User: What are the starting molecules, and how does the binder sit?

Advisor: The target is proteasome assembly chaperone 4 from Anoplura: MDFNKEEIKINPSTIGVYTFTTNVAERQIKFEVLKFKDSIFVWIGEKHMRVFNDLSLSTLFPKTMEPIGTKIMGDQTNLTSSNIANKLSKKLSKPVYVSFNLVDDRLTVAVVNSKLAEEIKNNPQFF

The binder is a nanobody, numbered sequentially: QVQLVESGGGLVQAGGSLRLSCAASGFTSDESFDWWYRQAPGKEREWVAAIINVGGRTWYADSVKGRFTISRDNAKNTVYLQMNSLKPEDTAVYYCNVLPFRSGHPPKNYWGQGTQVTVSA

This is the structural model for those sequences.
Amino acid sequence: MDFNKEEIKINPSTIGVYTFTTNVAERQIKFEVLKFKDSIFVWIGEKHMRVFNDLSLSTLFPKTMEPIGTKIMGDQTNLTSSNIANKLSKKLSKPVYVSFNLVDDRLTVAVVNSKLAEEIKNNPQFF
Amino acid sequence: QVQLVESGGGLVQAGGSLRLSCAASGFTSDESFDWWYRQAPGKEREWVAAIINVGGRTWYADSVKGRFTISRDNAKNTVYLQMNSLKPEDTAVYYCNVLPFRSGHPPKNYWGQGTQVTVSA
């Protein structure tokens, strides 16, 4: 079988990709963390559904270090990914991109925030 | 100035294939978010596929999963959408969108002008 010589060149960061899962009731939630030079990206969705319907960015004001979130893609009235990005940006003192691709209920968001906090505490080298 | 040049659209019969290309110029980041969107007449624009070239991660809308493949050639600064098993429902104007990450700069989305894909029964 001849592979196309136009094969995609993928050069993953040697230390930028970290994945983990958690559960909300019977649903499996997957997190994918990618490190960029000065920021991180977190994709959040159901483990077996790789959807990308939403993206927010949070950055910090230089003087106050207060986060400001901006919706880049998706439903402009849904603030969940912006809120998660704001929390992460403040905690990590860097810009954070968040893609949130789950049903947007209070329990799910609480579990997501809790798992992120836990992983940042226990595995900070990936953030 | 960032410029996006789209190509590869056209008329094709159902079951056929097309490959869309979006060549970008005016930035030098090896890190970017790249998307394809589409908009059919009378419908809202919808996301089709996404790729982040760091780590080789891709995502697809359910309506195209298994039929479309997004890819990127970093040396050519070009993102592709291979569309197989096309259906009349895939008829739309397809837009590429590139969000290059630039250290020390806010990200800025760039959009192509769109290319028409028409799938006849």

All structures and binding outcomes here are computed predictions, not measurements. The nanobody's three CDR loops and nearby framework cover a largely hydrophobic face of strands and loops, including target Phe36, Phe41, Phe52 and Tyr97. Binder Arg57 forms a salt bridge with target Glu32.

User: Taking the start as the reference, what does I52Y/W59Y do to affinity?

Advisor: It sharply reduces predicted affinity. In CDR2, Ile52 packs against target Leu34, Phe36 and Phe41, and Trp59 against a patch including Trp43 and Phe52. The variant has no reliable pose, perhaps because tyrosine crowds the first site or underfills the second.

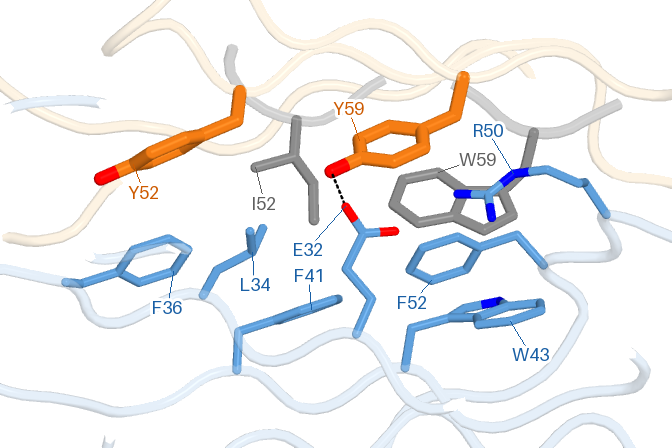
W59Y and I52Y near target Phe36, Phe41 and Trp43, with old side chains gray, new ones orange and target residues blue. Only one of the repeated predictions is pictured each time, with dashes for its possible hydrogen bonds; the discussion ignores those that don't recur across predictions.

User: Is G55D/S103R affinity-enhancing, reducing or neutral?

Advisor: Affinity-reducing, by prediction. Binder Gly55 grazes target Val17, and Ser103 hydrogen-bonds to target Asp38. Arginine might seem a natural partner for that acid, but no dependable pose emerges to show what either new charge does.

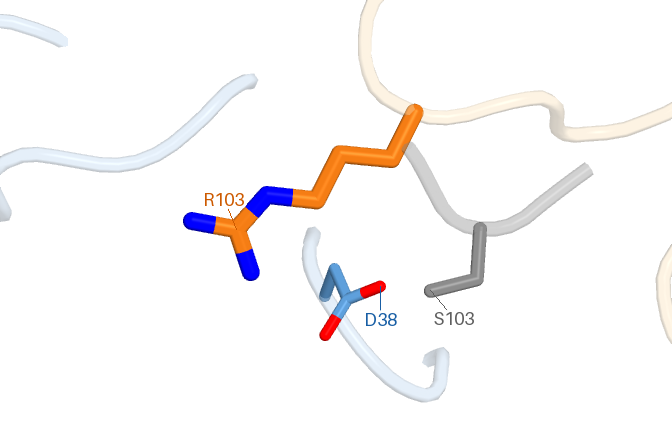
S103R near target Asp38, with the variant laid onto the earlier pose.

User: Is S103G/H105P worse at binding than the reference?

Advisor: No, it is predicted to be better and becomes the reference. Binder position 103 loses its bond to target Asp38, and 105 has no steady contact before or after. Contacts don't explain the gain; glycine and proline may favor a useful CDR3 shape.

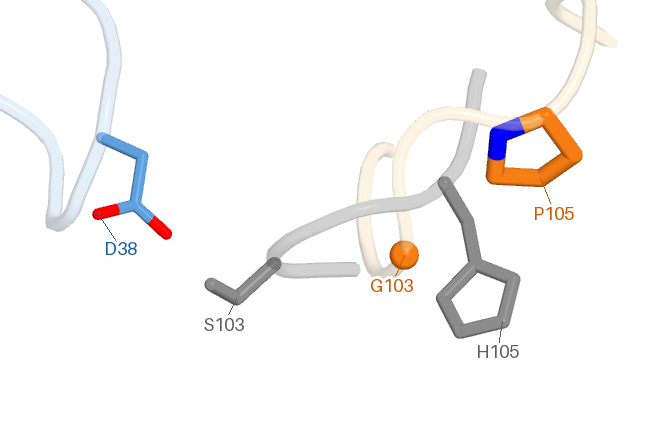
S103G and H105P with target Asp38.

User: Would W35F/I52N compromise the binder's hold?

Advisor: Yes, severely, in the prediction. Binder Trp35 lies against target Phe52, Leu55 and Met73. Shrinking it while making Ile52 polar plausibly weakens two hydrophobic anchors, though the variant cannot be placed with confidence.

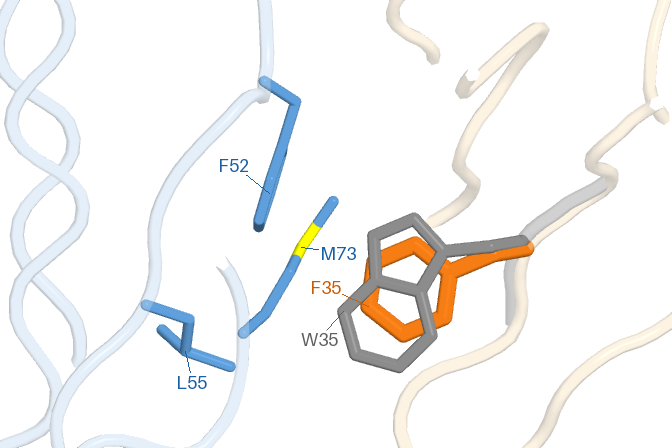
W35F near target Phe52, Leu55 and Met73, with the variant laid onto the earlier pose.

User: How does A50G/L99Q compare with the reference?

Advisor: It probably underperforms. Binder position 50 loses its packing on target Phe52, and polar Gln99 only brushes target Ile72, where leucine packed. The pose shifts, and binder Trp35 leaves target Leu55 and Met73.

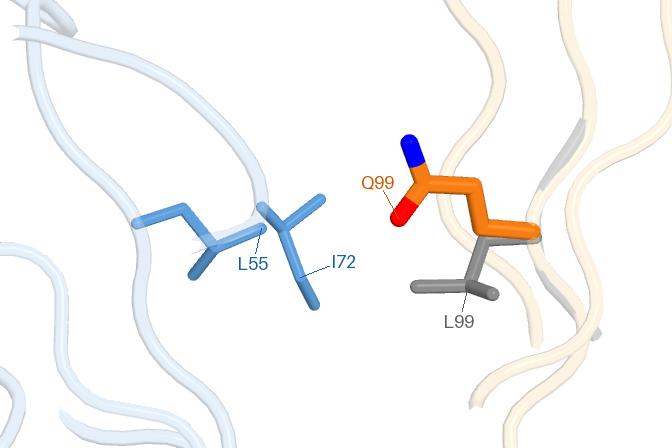
L99Q near target Leu55 and Ile72, with the old binder laid onto the new pose.

User: What does F101L do to affinity?

Advisor: It raises predicted affinity and is carried forward. Leucine keeps this CDR3 position's contacts with target Phe36 and Tyr97, while binder Arg102 gains packing on target Lys37. A smaller hydrophobe may fit those rings more comfortably.

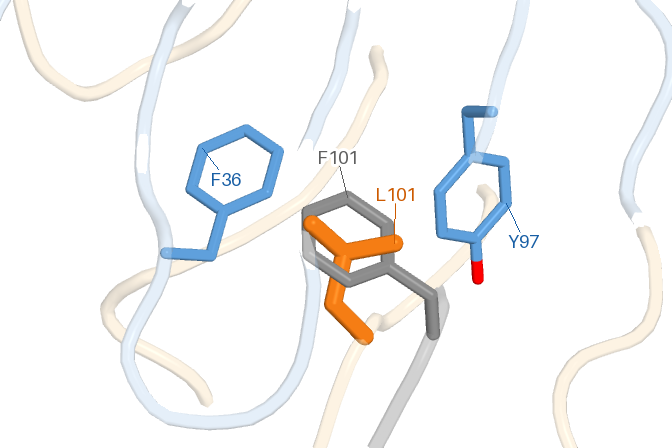
F101L with target Phe36 and Tyr97.

User: How would you categorise E31R/F33Y/R57H?

Advisor: As strongly affinity-reducing in the model, with no trustworthy pose. The mutations reverse binder Glu31's charge near target Lys37, add a hydroxyl to Phe33 amid the target's aromatics, and remove the arginine paired with target Glu32. Any could contribute.

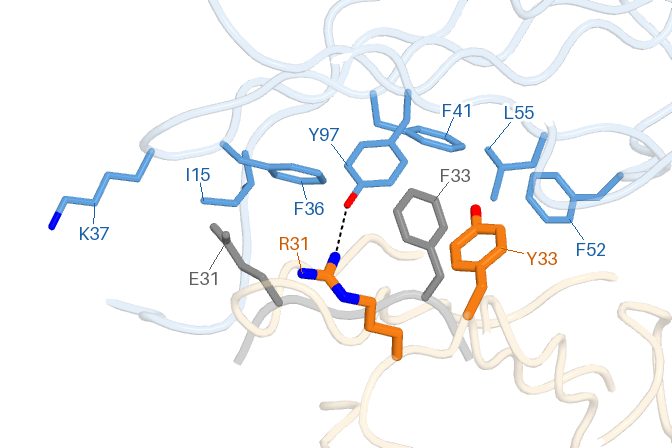
F33Y and E31R near target Phe36, Lys37, Phe41 and Phe52.

User: Does G55Y/P100L bind worse than the reference?

Advisor: No, it is predicted to bind better and takes over as reference. Where glycine made no steady contact, binder Tyr55 packs on target Gly16, Val17, Leu34, Lys35 and Phe36 and hydrogen-bonds to Lys35's backbone. Binder position 100 stays out of steady contact, so tyrosine is the likelier contributor, though it is not isolated.

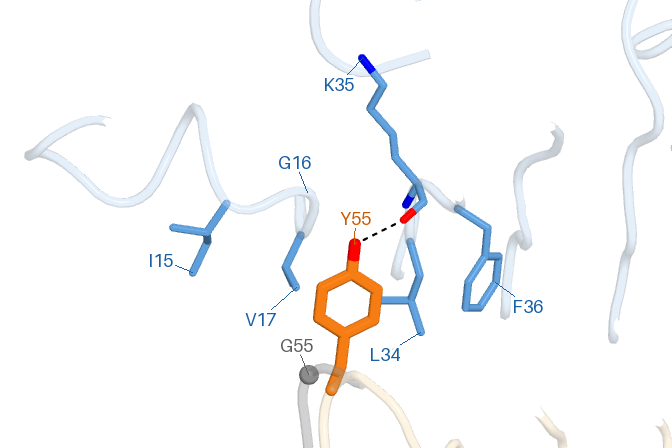
G55Y with target Val17, Leu34, Lys35 and Phe36.

User: Would Y55H/L101A/R102T loosen the hold?

Advisor: Yes, the modelled hold weakens greatly. Binder His55 bonds to target Ile15's backbone but loses Gly16, Val17 and Lys35, while Ala101 no longer reaches target Phe36. Binder position 102 has no steady contact either way. The pose shifts, perhaps because both sites are underfilled.

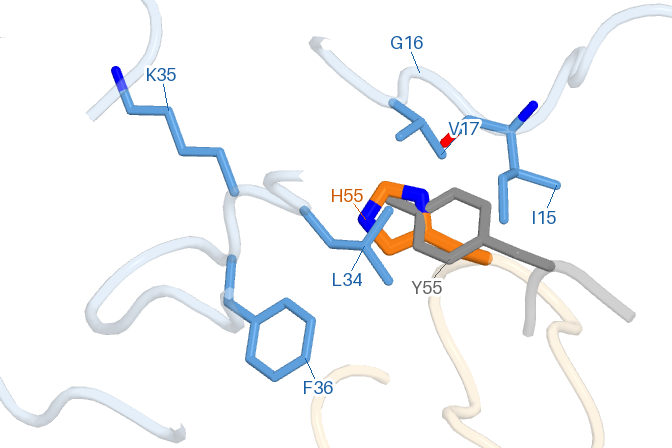
Y55H with target Ile15, Val17, Leu34 and Phe36.

User: Evaluate F33I/R102D/N109Q against the reference.

Advisor: It probably outperforms the reference, and replaces it. Binder Ile33 keeps only target Phe41 and Phe52, while Asp102 and Gln109 merely graze the target. However, binder Leu99 gains packing on target Tyr97, and the backbones of Leu100 and Leu101 bond to target Tyr97 and Ser39, respectively. The smaller residue 33 may let CDR3 settle closer.

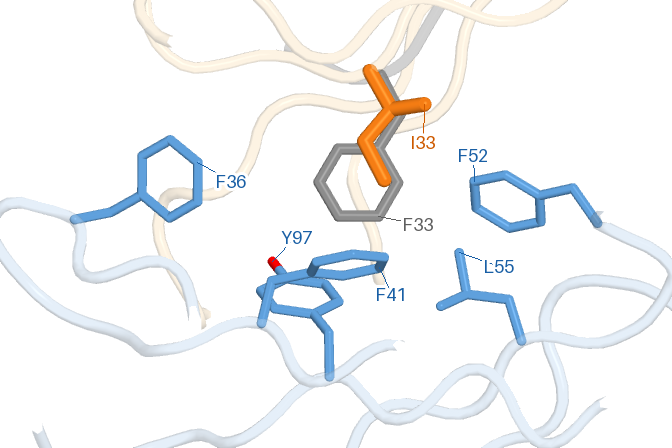
F33I with target Phe41, Phe52 and Tyr97.

User: What happens to affinity with D30N/L100Y?

Advisor: Predicted affinity falls. Binder position 30 stays out of steady contact, but backbone bonds from binder positions 100 and 103 to target Tyr97, and from 101 to target Ser39, disappear. The bulky tyrosine may unsettle CDR3.

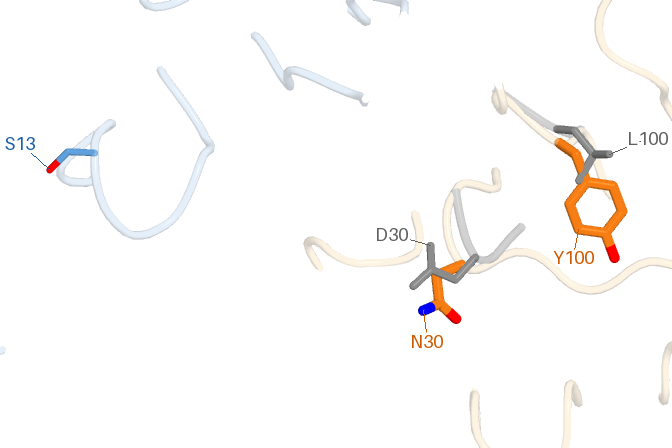
L100Y and D30N with target Ser13.

User: Is E31D enhancing, reducing or neutral?

Advisor: Neutral, by prediction, so the reference stays. The shorter acid still packs on target Phe36 but loses the hydrogen bond to target Lys37's backbone, suggesting that bond is dispensable.

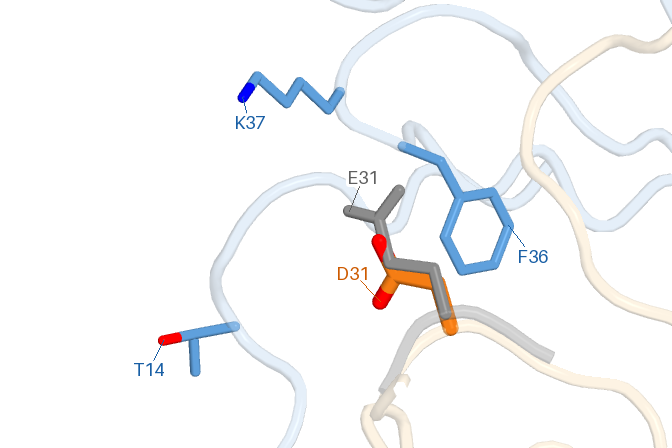
E31D with target Phe36 and Lys37.

User: Is Y55Q/L99A a worse binder than the reference?

Advisor: Yes, it is predicted to be far worse. Binder Gln55 retains target Val17 and Leu34 and bonds to Ile15's backbone, but loses Gly16, Lys35 and Phe36. Binder Ala99 gives up target Ile72 and Tyr97, so packing thins at two sites.

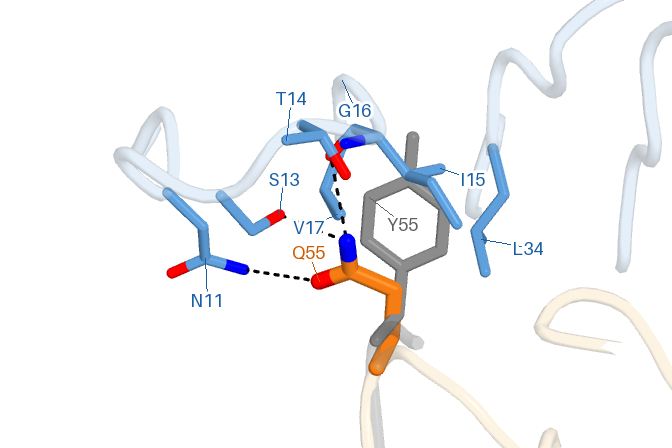
Y55Q with target Ile15, Val17 and Leu34.

User: Would E31W/V54Y compromise the hold?

Advisor: Yes, it likely would. Binder Trp31 packs on target Phe36 and Lys37, and Tyr54, replacing a valine without steady contact, bonds to target Asn11. Yet binder Ile33 loses target Phe52, and Leu99 and Leu100 lose target Tyr97. Added peripheral bulk may disturb the center.

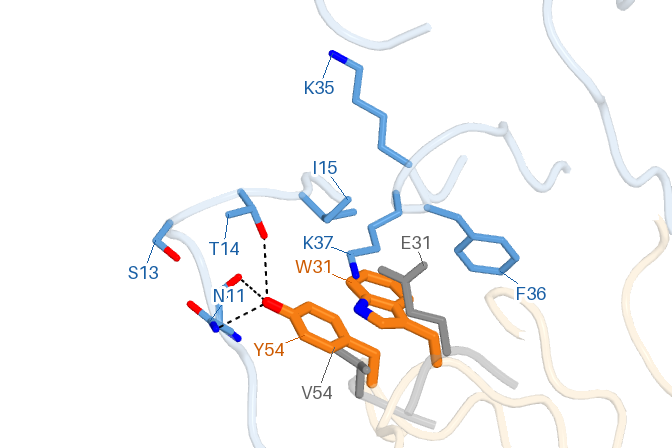
E31W and V54Y with target Asn11, Phe36 and Lys37.

User: How does D30S/I33V measure up?

Advisor: It probably matches the reference, which is retained. Binder position 30 still makes no steady contact. Val33 loses target Phe41 but keeps Phe52, which apparently suffices.

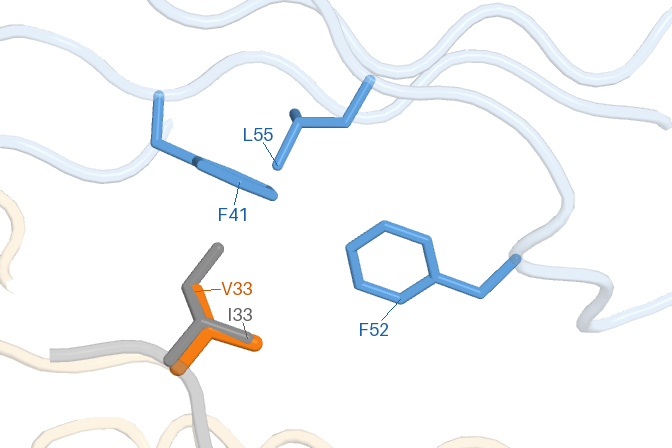
I33V with target Phe41, Phe52 and Leu55.

User: What does N53F/Y55D do to affinity?

Advisor: It greatly lowers predicted affinity. Binder Phe53 finds no steady contact where asparagine grazed target Phe36. Binder Asp55 only skims target Val17 and Leu34, losing tyrosine's packing and its bonds to the Gly16 and Lys35 backbones. A short, charged group seems poorly suited to this patch.

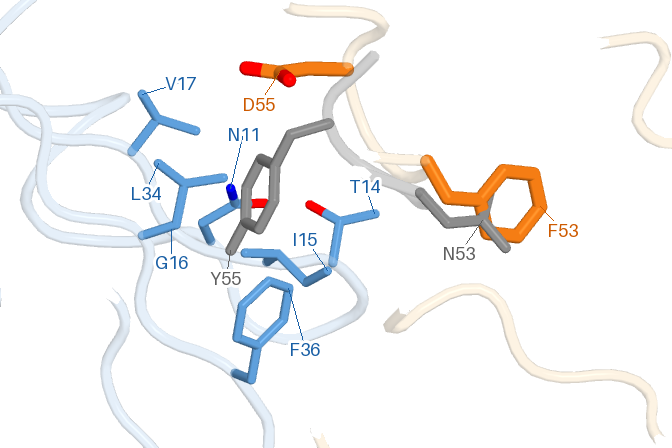
Y55D and N53F with target Val17, Leu34 and Phe36.

User: Which category does Y55D/P107F fall into?

Advisor: Strongly affinity-reducing, as computed. Binder Asp55 again makes only glancing contact, and position 107 trades target Thr70 and Ile72 for Leu57 and Thr59. Binder Ile33, Ala50 and Ile52 also lose aromatic partners. The recurring loss of Tyr55 is suggestive, though each such trial includes other mutations.

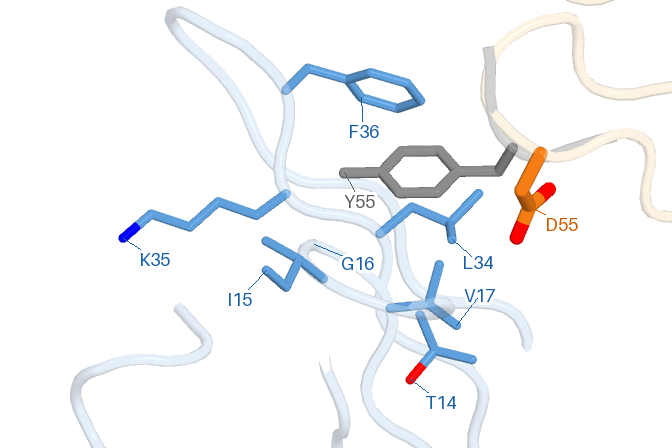
Y55D with target Val17, Leu34, Lys35 and Phe36.

User: Is L100P worse than the reference?

Advisor: No, it is predicted to be equivalent, and leucine stays. Binder Pro100 keeps the backbone bond to target Tyr97, presumably through its carbonyl, and Gln109 gains packing on target Ile72. This reversal supports crediting Tyr55 for the earlier G55Y/P100L gain.

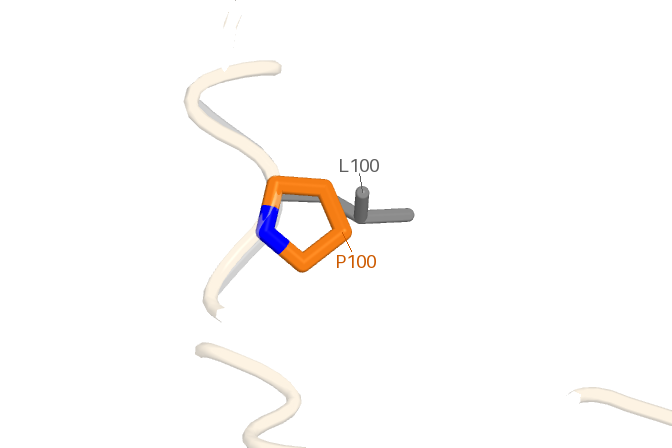
L100P, with no target residue close enough to draw.

User: Which design is best overall?

Advisor: The one carrying F33I/G55Y/P100L/F101L/R102D/S103G/H105P/N109Q, predicted to bind far better than the start, with a confidently modelled interface: QVQLVESGGGLVQAGGSLRLSCAASGFTSDESIDWWYRQAPGKEREWVAAIINVYGRTWYADSVKGRFTISRDNAKNTVYLQMNSLKPEDTAVYYCNVLLLDGGPPPKQYWGQGTQVTVSA

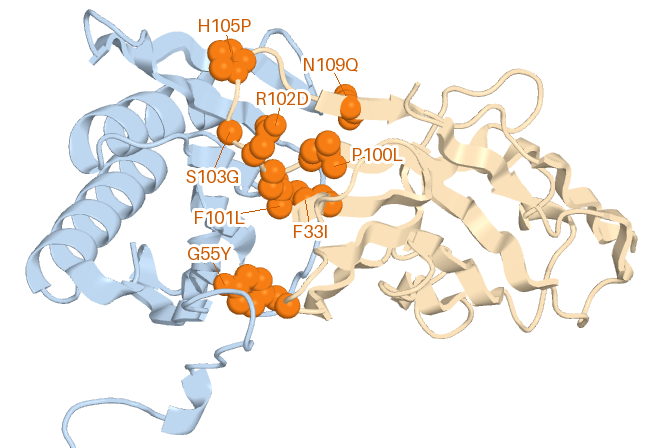
The final complex, with the target pale blue, the binder pale orange and the changed side chains as orange spheres.

User: What does this target want from a binder?

Advisor: The predictions favor hydrophobic coverage of target Phe36, Phe41, Phe52 and their neighbors, carried by binder Trp35, Trp47, Ala50, Ile52 and Trp59, with isoleucine or valine at 33. They favor tyrosine at binder position 55, which both packs and bonds to the target backbone, and Arg57 remains paired with target Glu32. In CDR3, they favor leucines at 99 and 101, a Gly103/Pro105 loop, and leucine or proline at 100, with backbone bonds reaching target Tyr97 and Ser39.

They disfavor smaller polar residues at binder position 55, trimming the hydrophobic anchors too far or making them polar, and large aromatics at 31, 54 or 100. Those warnings come from combined mutations, so each position's share remains uncertain.